# Fitting a nanobody to ribosomal protein bS16

A leucine on the last helix of bS16, a small ribosomal subunit protein from unclassified Elusimicrobiota, stood out at this site: the starting nanobody gathered side chains from its framework and every CDR around it.

Target sequence: MAVAIKLKRIGKTLKPVYRVVVIHSKKRCQGAPIEELGHYNPSNKKDIFLNMERINHWIKIGAIVSDTVKGLIKKQTEVLKSI

Starting nanobody: QVKLQESGGGLVQPGGSLRLSCASSVPIGRFYFMGWYRQAPGKQRELVAGIFSDGTTLYADSVKGRFTISRDDAKNTVFLQMNSLTTEDTAVYYCNAREPRRYYNPIYWGQGTQVTVSS

Folding the sequences together gives this model.
Amino acid sequence: MAVAIKLKRIGKTLKPVYRVVVIHSKKRCQGAPIEELGHYNPSNKKDIFLNMERINHWIKIGAIVSDTVKGLIKKQTEVLKSI
Amino acid sequence: QVKLQESGGGLVQPGGSLRLSCASSVPIGRFYFMGWYRQAPGKQRELVAGIFSDGTTLYADSVKGRFTISRDDAKNTVFLQMNSLTTEDTAVYYCNAREPRRYYNPIYWGQGTQVTVSS
């Protein structure tokens, strides 16, 4: 059973907020994620949370990490260094 | 109410060592990240070392190999072992913690502890 770590958009189109989730890779879109792994608010770039323990767990099991989530992982480090 | 209290700062000669402690009023398992930042006079606050809840660590290049961050969940405390200190390490050192919430990550700061490296 293939799984992926990707962003799930929530909130209004103009001011979206994202959840970082792990979901089943399927032909049809499904609503419920397996697990919420963090969040990202683009309107406040310091508002990045990534649960790296759970993310690394799913990667070890073979989850495919989207390019957008890979970028957020790098950005979290940059945010921590800049405060 | 979350409170962070630093201790262990002081005056030390170049080449010396200090161990900073950051005691939390709540279990540190609530935080996904704890770290040490420092600010020298006239400079911006910079990350020195950090530790994630999974044990992964971050270090500034200027301290890598000399400083070690660790955590003791039973004591609700994060430590910074500082070895081979130089005058460039002189700064106020602040403890930082980040807690996960659904849409916002509360950020907590300690009051700071002075570290002075001087002959």

That residue, target Leu80, lay against binder Phe33, Tyr37, Phe52 and Arg98, while CDR3 reached across target strands bearing Arg19, His39 and Phe49. Numbering runs sequentially along each chain, without an antibody scheme. All structures and binding outcomes here are computer predictions, not measurements. Each trial mutated the baseline, meaning the best design up to that point.

## Trial 1: Y104S

Tyr104, in the binder's CDR3, only grazed target His39 and Asp47. Y104S left the predicted stability of the complex about unchanged. Ser104 hydrogen-bonded to His39 through its backbone, and the ring seemed dispensable in this setting.

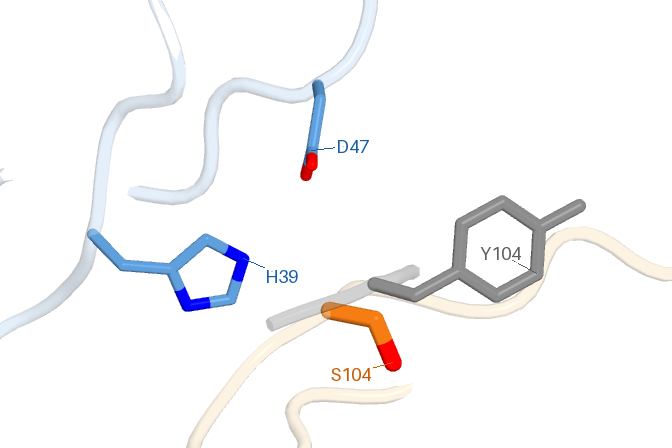
Y104S, with the old side chain gray, the new one orange, and target His39 and Asp47 blue. Here and below, any dashes link polar atoms that lie close in one sampled model; the text counts only contacts that most of the models share.

## Trial 2: F52V

Phe52 of CDR2 rested on target Leu80. In the presence of F52V, modelled binding appeared unaffected. Valine scarcely reached Leu80, but binder Leu58 shifted onto it from target Thr77, perhaps compensating for the missing ring.

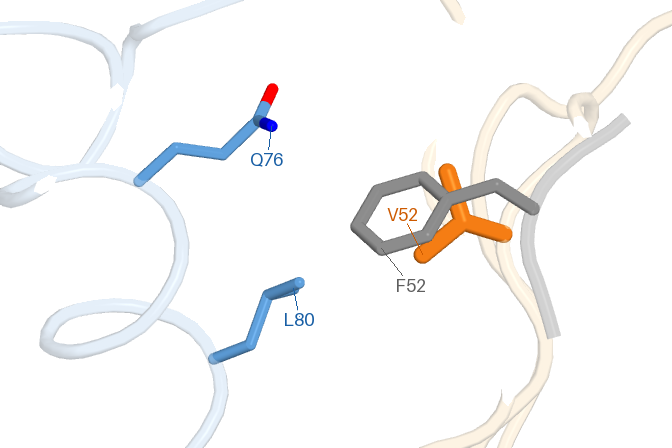
F52V beside target Gln76 and Leu80.

## Trial 3: F52W/R102H

Binder Phe52 touched target Leu80, while CDR3's Arg102 lay against the like-charged target Arg19 and bonded to it through its own backbone. Between the baseline and F52W/R102H, neither was predicted to be the better binder. Trp52 kept the Leu80 contact, and the backbone of His102 bonded to target His39 instead. Position 52 seemed to accept hydrophobic residues of quite different sizes.

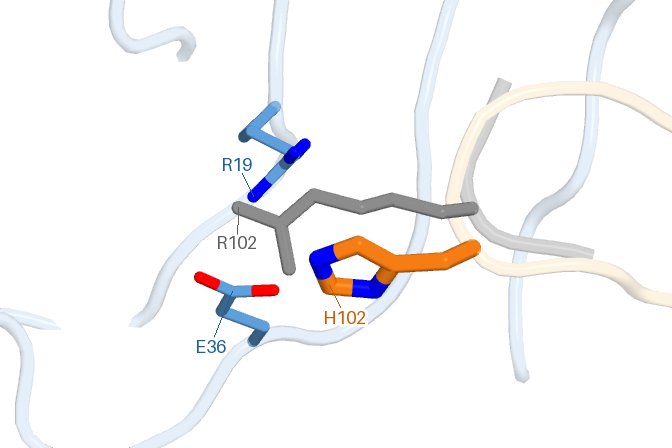
R102H near target Arg19 and Glu36.

## Trial 4: R98Y/N105F

In CDR3, Arg98 leaned on target Leu80, and Asn105 hydrogen-bonded to target His39 and the Ile48 backbone. With R98Y/N105F, predicted binding weakened. The variant could not be placed reliably, so no contacts explained the loss, and neither aromatic residue could be blamed alone.

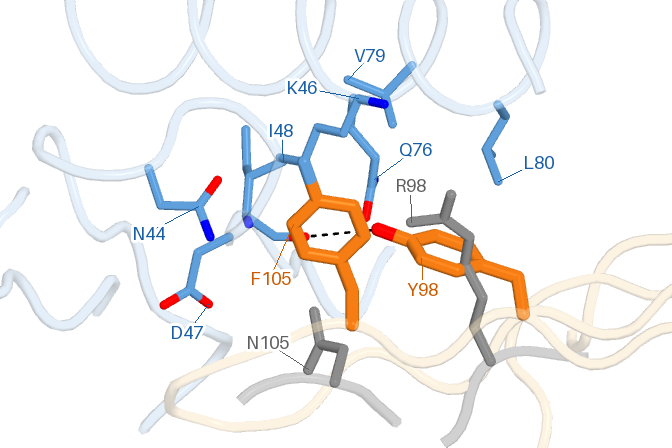
R98Y/N105F with target residues including Asp47, Ile48 and Leu80.

## Trial 5: R98P/Y104R

This pair replaced binder Arg98, on target Leu80, and binder Tyr104, at the fringe of target His39 and Asp47. As a variant of the baseline, R98P/Y104R was a weaker predicted binder. Its binding geometry was uncertain. Proline may have distorted the base of CDR3, though the new arginine could also have contributed.

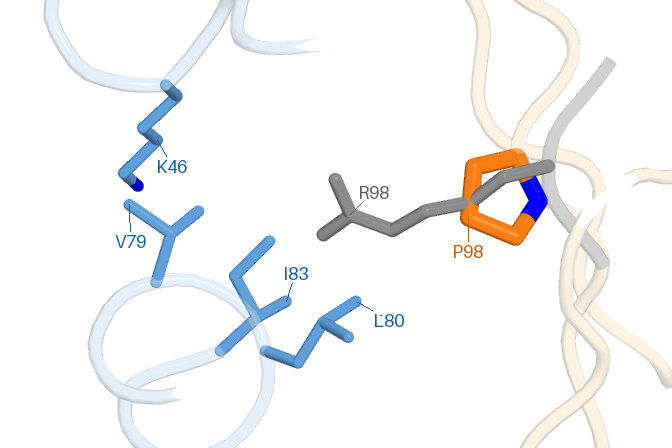
R98P laid onto the earlier design's pose, with target Lys46, Val79, Leu80 and Ile83.

## Trial 6: R101N/N105D

In CDR3, the Arg101 backbone bonded to target His39, as did Asn105, which also reached the target's Ile48 backbone. R101N/N105D was computed to destabilize the complex. No dependable pose emerged. A carboxylate near target Asp47 might have been unfavorable, but the mutations were not separated.

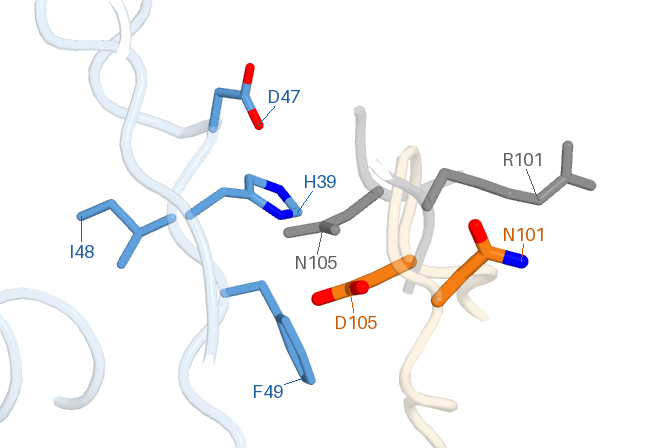
R101N/N105D with target His39, Asp47, Ile48 and Phe49.

## Trial 7: R101Y/R102K

Binder Arg101 and Arg102 used their backbones to hold target His39 and Arg19, respectively. In the presence of R101Y/R102K, predicted binding appeared much the same. Tyr101 only brushed His39, and the Lys102 backbone took over that hydrogen bond, suggesting that neither arginine side chain was essential.

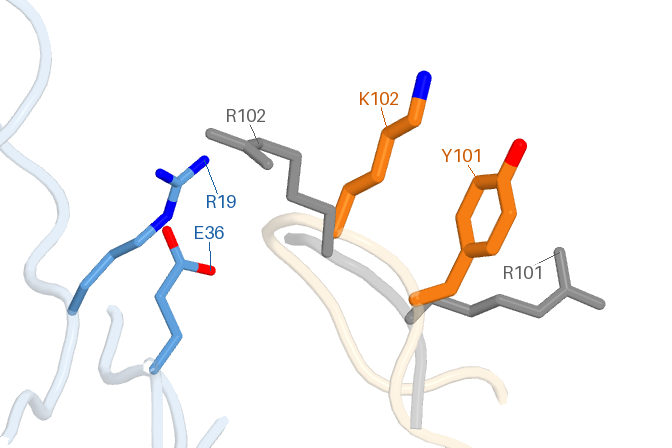
R101Y/R102K near target Arg19 and Glu36.

## Trial 8: R98K/R102Q

Binder Arg98 contacted target Leu80, and binder Arg102 contacted target Arg19. Of the baseline and R98K/R102Q, the better predicted binder was the baseline. The variant's contacts could not be assigned. Since position 102 had tolerated other residues, suspicion fell on the loss of Arg98, although that change was not isolated.

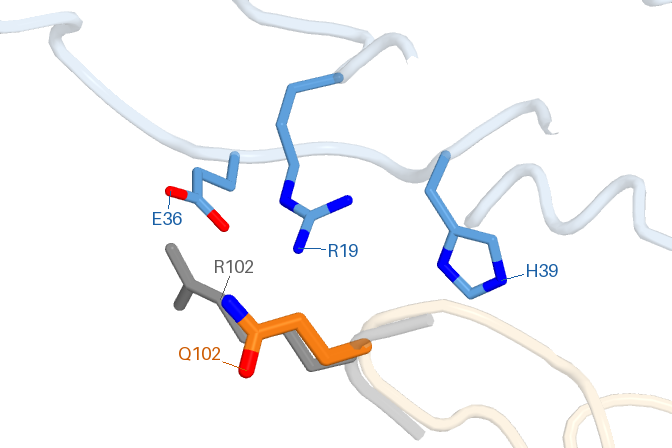
R102Q laid onto the earlier design's pose, with target Arg19, Glu36 and His39.

## Trial 9: R102F

Here binder Arg102 alone was replaced, removing its positive charge from beside target Arg19. With R102F, computed binding held steady, though the pose was too uncertain to interpret. Relieving that repulsion apparently offered no net gain, and the starting design remained the baseline.

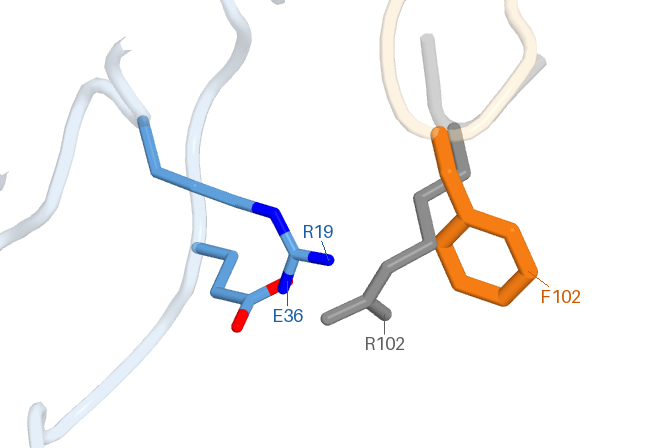
R102F with target Arg19 and Glu36.

## Trial 10: N105V

Binder Asn105 made polar contacts with target His39 and the Ile48 backbone. The N105V variant was predicted to be a stronger binder and became the baseline. Val105 sat against target Asp47 and hydrogen-bonded to it through its own backbone. Valine favors an extended chain, which may have suited this stretch beside a target strand. The earlier phenylalanine and aspartate lacked its compact branched shape, but each had come with another mutation.

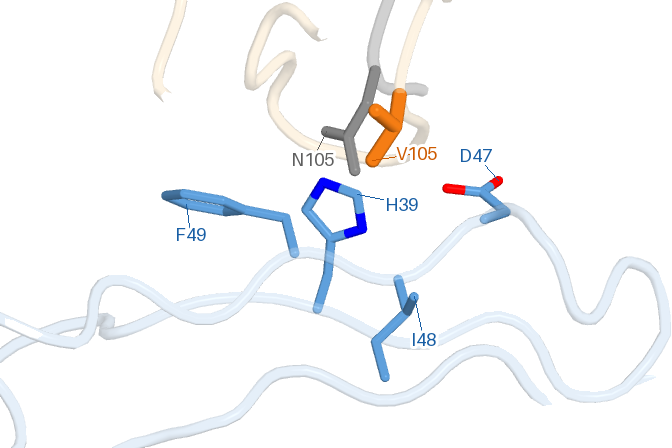
N105V among target His39, Asp47, Ile48 and Phe49.

## Trial 11: F33Y/F52I

Phe33 of CDR1 and Phe52 of CDR2 both pressed on target Leu80. F33Y/F52I stabilized the modelled complex and was carried forward. Both new residues stayed on Leu80, joined by binder Leu58. Binder Asp54 gained contact with target Met52 and a hydrogen bond to target Asn56, while binder Arg102 lost its backbone bond to target Arg19. CDR2 probably seated more closely, though the credit belonged to the pair.

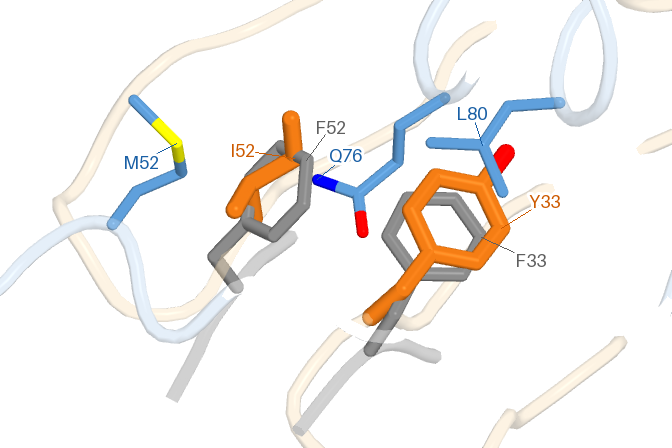
F33Y/F52I with target Met52, Gln76 and Leu80.

## Trial 12: Y33N

The binder's new Tyr33 lay on target Leu80. In the presence of Y33N, predicted binding appeared sharply diminished. No reliable pose showed why. Still, phenylalanine and tyrosine had both covered the leucine, and a short polar asparagine probably could not.

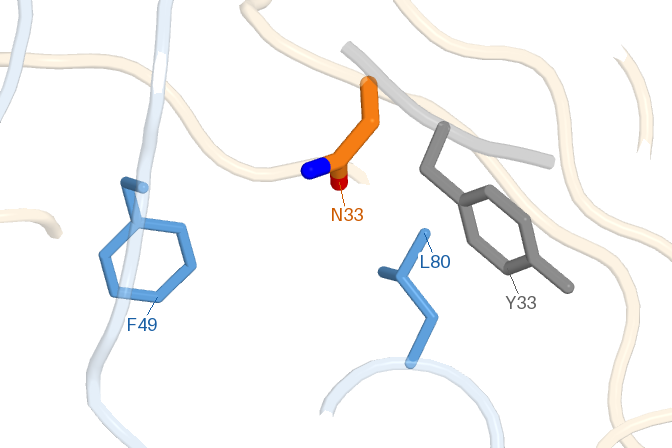
Y33N near target Phe49 and Leu80.

## Trial 13: S53Y/Y104F

Ser53 of CDR2 made glancing contact with target Glu53, as binder Tyr104 did with target His39 and Asp47. Of the baseline and S53Y/Y104F, the baseline was by far the better predicted binder. The variant had no trustworthy placement. Crowding by a ring at position 53 was plausible, but the hydroxyl lost at 104 could not be excluded.

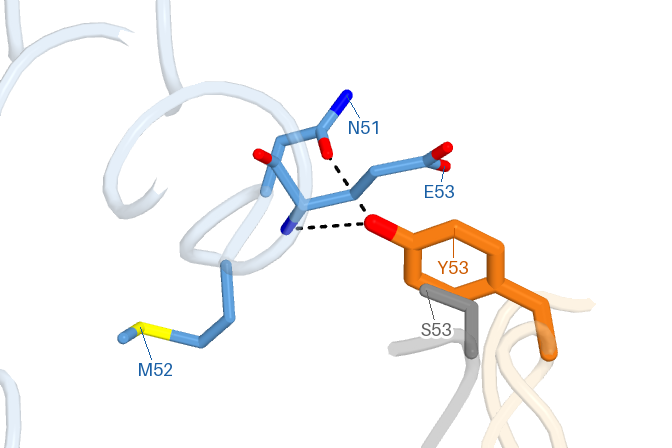
S53Y beside target Asn51, Met52 and Glu53.

## Trial 14: S53N

Binder Ser53, just within reach of target Glu53, was next changed alone. With S53N, predicted binding improved, and the mutation was kept. Asn53 hydrogen-bonded to target Asn51, and binder Ile52 gained contact with target Met52. The amide seemed long enough to find a polar partner that serine had missed, without tyrosine's bulk.

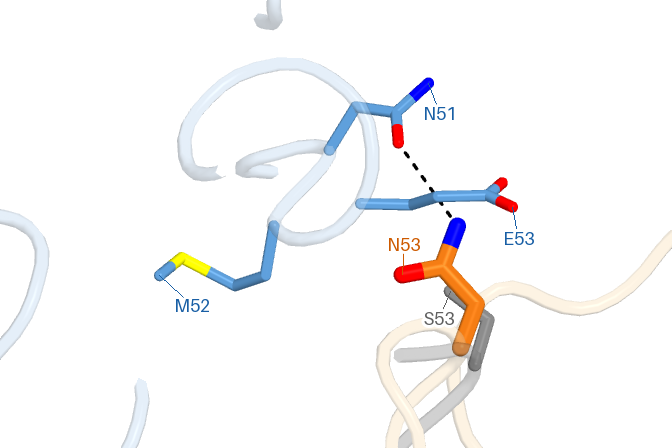
S53N beside target Asn51, Met52 and Glu53.

## Trial 15: R101Y/Y103R

The backbone of binder Arg101 bonded to target His39. CDR3's Tyr103, originally on target Ile10 and Arg19, by now only skimmed His39 and Asp47. As a variant, R101Y/Y103R was a stronger predicted binder and became the baseline.

Tyr101 made no lasting contact, while Arg103 lay on Ile10 despite the nearby charge of Arg19. The backbones of binder Arg102 and Tyr104 gained bonds to His39, and Arg102 gave up both its proximity to Arg19 and a salt bridge with target Glu36. The gain probably reflected a rearranged loop and could not be assigned to either mutation.

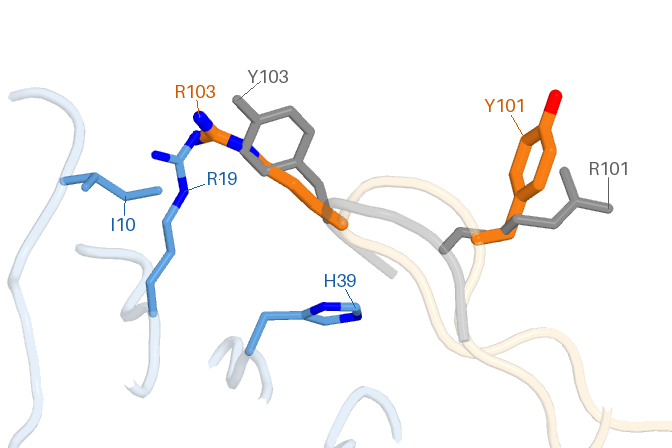
R101Y/Y103R with target Ile10, Arg19 and His39.

## Trial 16: I107R

Ile107 of CDR3 rested against target Lys46. I107R was predicted to destabilize the complex greatly. Arg107 touched Lys46 and target Ile83 and hydrogen-bonded to their backbones, and binder Arg45 also reached Ile83. However, binder Arg98 traded its bond to the Lys46 backbone for the backbones of target Val79 and Ser82, and binder Asn53 lost its bond to the target's Glu53 backbone. Repulsion from Lys46, together with these shifts, likely outweighed the added contacts.

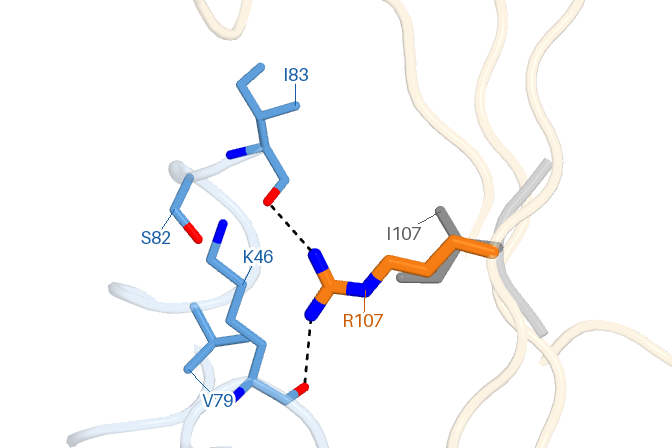
I107R with target Lys46, Val79, Ser82 and Ile83.

## Trial 17: Y104G

Binder Tyr104 now held target His39 through its backbone. In the presence of Y104G, modelled binding appeared diminished. Gly104 kept that bond, so the contacts did not explain the loss. Serine had been tolerated here, albeit on an earlier baseline, which hinted that glycine's flexibility was the cost.

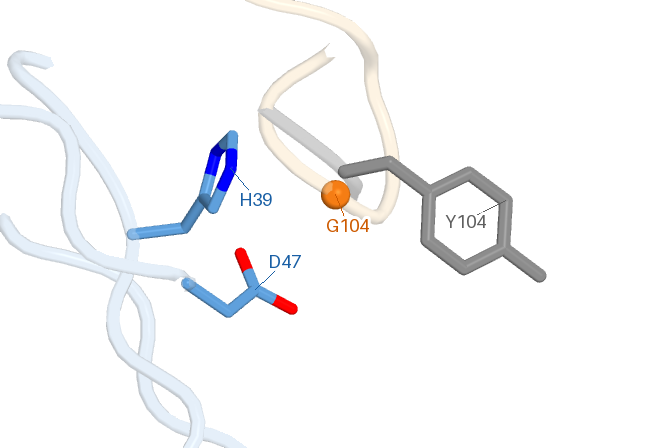
Y104G near target His39 and Asp47.

## Trial 18: P106I

Pro106 of CDR3 had no persistent contact with the target. Of the baseline and P106I, the better predicted binder was the variant, which was adopted. Ile106 made no steady contact either, but binder Tyr104 settled onto target Asp47. Releasing proline's backbone constraint may have let its neighbors fit better.

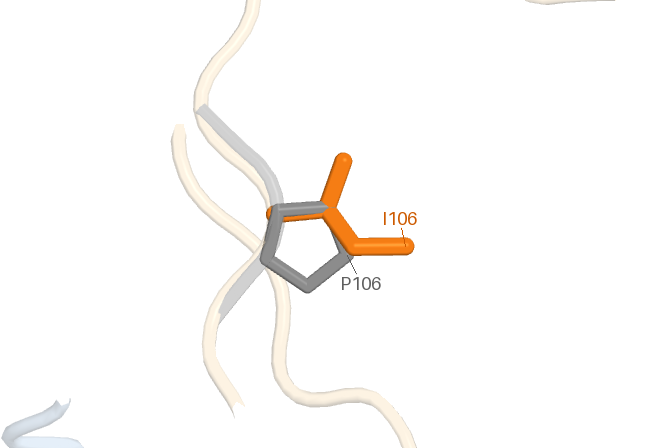
P106I, with no target residue close enough to be drawn.

## The resulting design

The best design overall carried F33Y/F52I/S53N/R101Y/Y103R/N105V/P106I. It was predicted to bind far better than the starting nanobody, and its interface was modelled with confidence.

Final sequence: QVKLQESGGGLVQPGGSLRLSCASSVPIGRFYYMGWYRQAPGKQRELVAGIINDGTTLYADSVKGRFTISRDDAKNTVFLQMNSLTTEDTAVYYCNAREPYRRYVIIYWGQGTQVTVSS

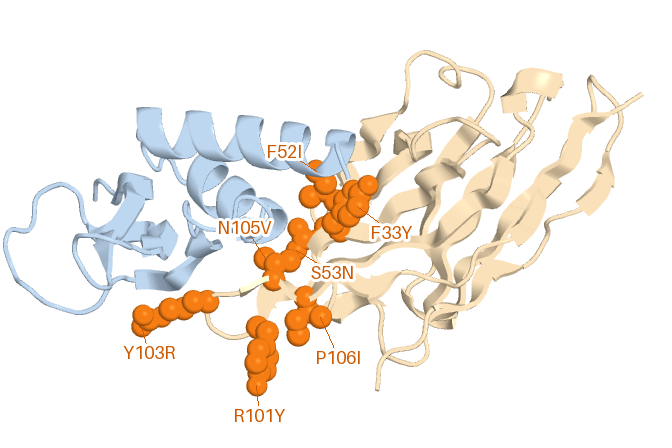
The whole final complex, with the target pale blue, the binder pale orange and the side chains that differ from the start as orange spheres.

## What this target wants from a binder

The predictions favored a hydrophobic enclosure for target Leu80, with an aromatic ring at binder position 33 supported by Leu58 and a nonpolar residue at 52, where size mattered little. Binder Arg98 touched that leucine and bonded to the target's Lys46 backbone. Every variant lacking it fared worse, though each carried another mutation. Framework Tyr37, Leu47 and Trp109 covered the target's C-terminal end.

At the target's Asn51 to Asn56 segment, the models favored modest polar side chains, namely binder Asn53 and Asp54. Along the strands, they favored backbone hydrogen bonds from binder positions 102, 104 and 105 to target His39 and Asp47. A compact valine at 105 joined binder Tyr32 and Pro100 on target Phe49, while binder Arg103 lay across target Ile10 and Val17. Binder positions 101 and 102 accepted some variety, and isoleucine outperformed proline at 106, apparently indirectly.

The predictions argued against a small polar residue at binder position 33, glycine at 104, a positive charge at 107 beside target Lys46 and, less certainly, a bulky ring at 53.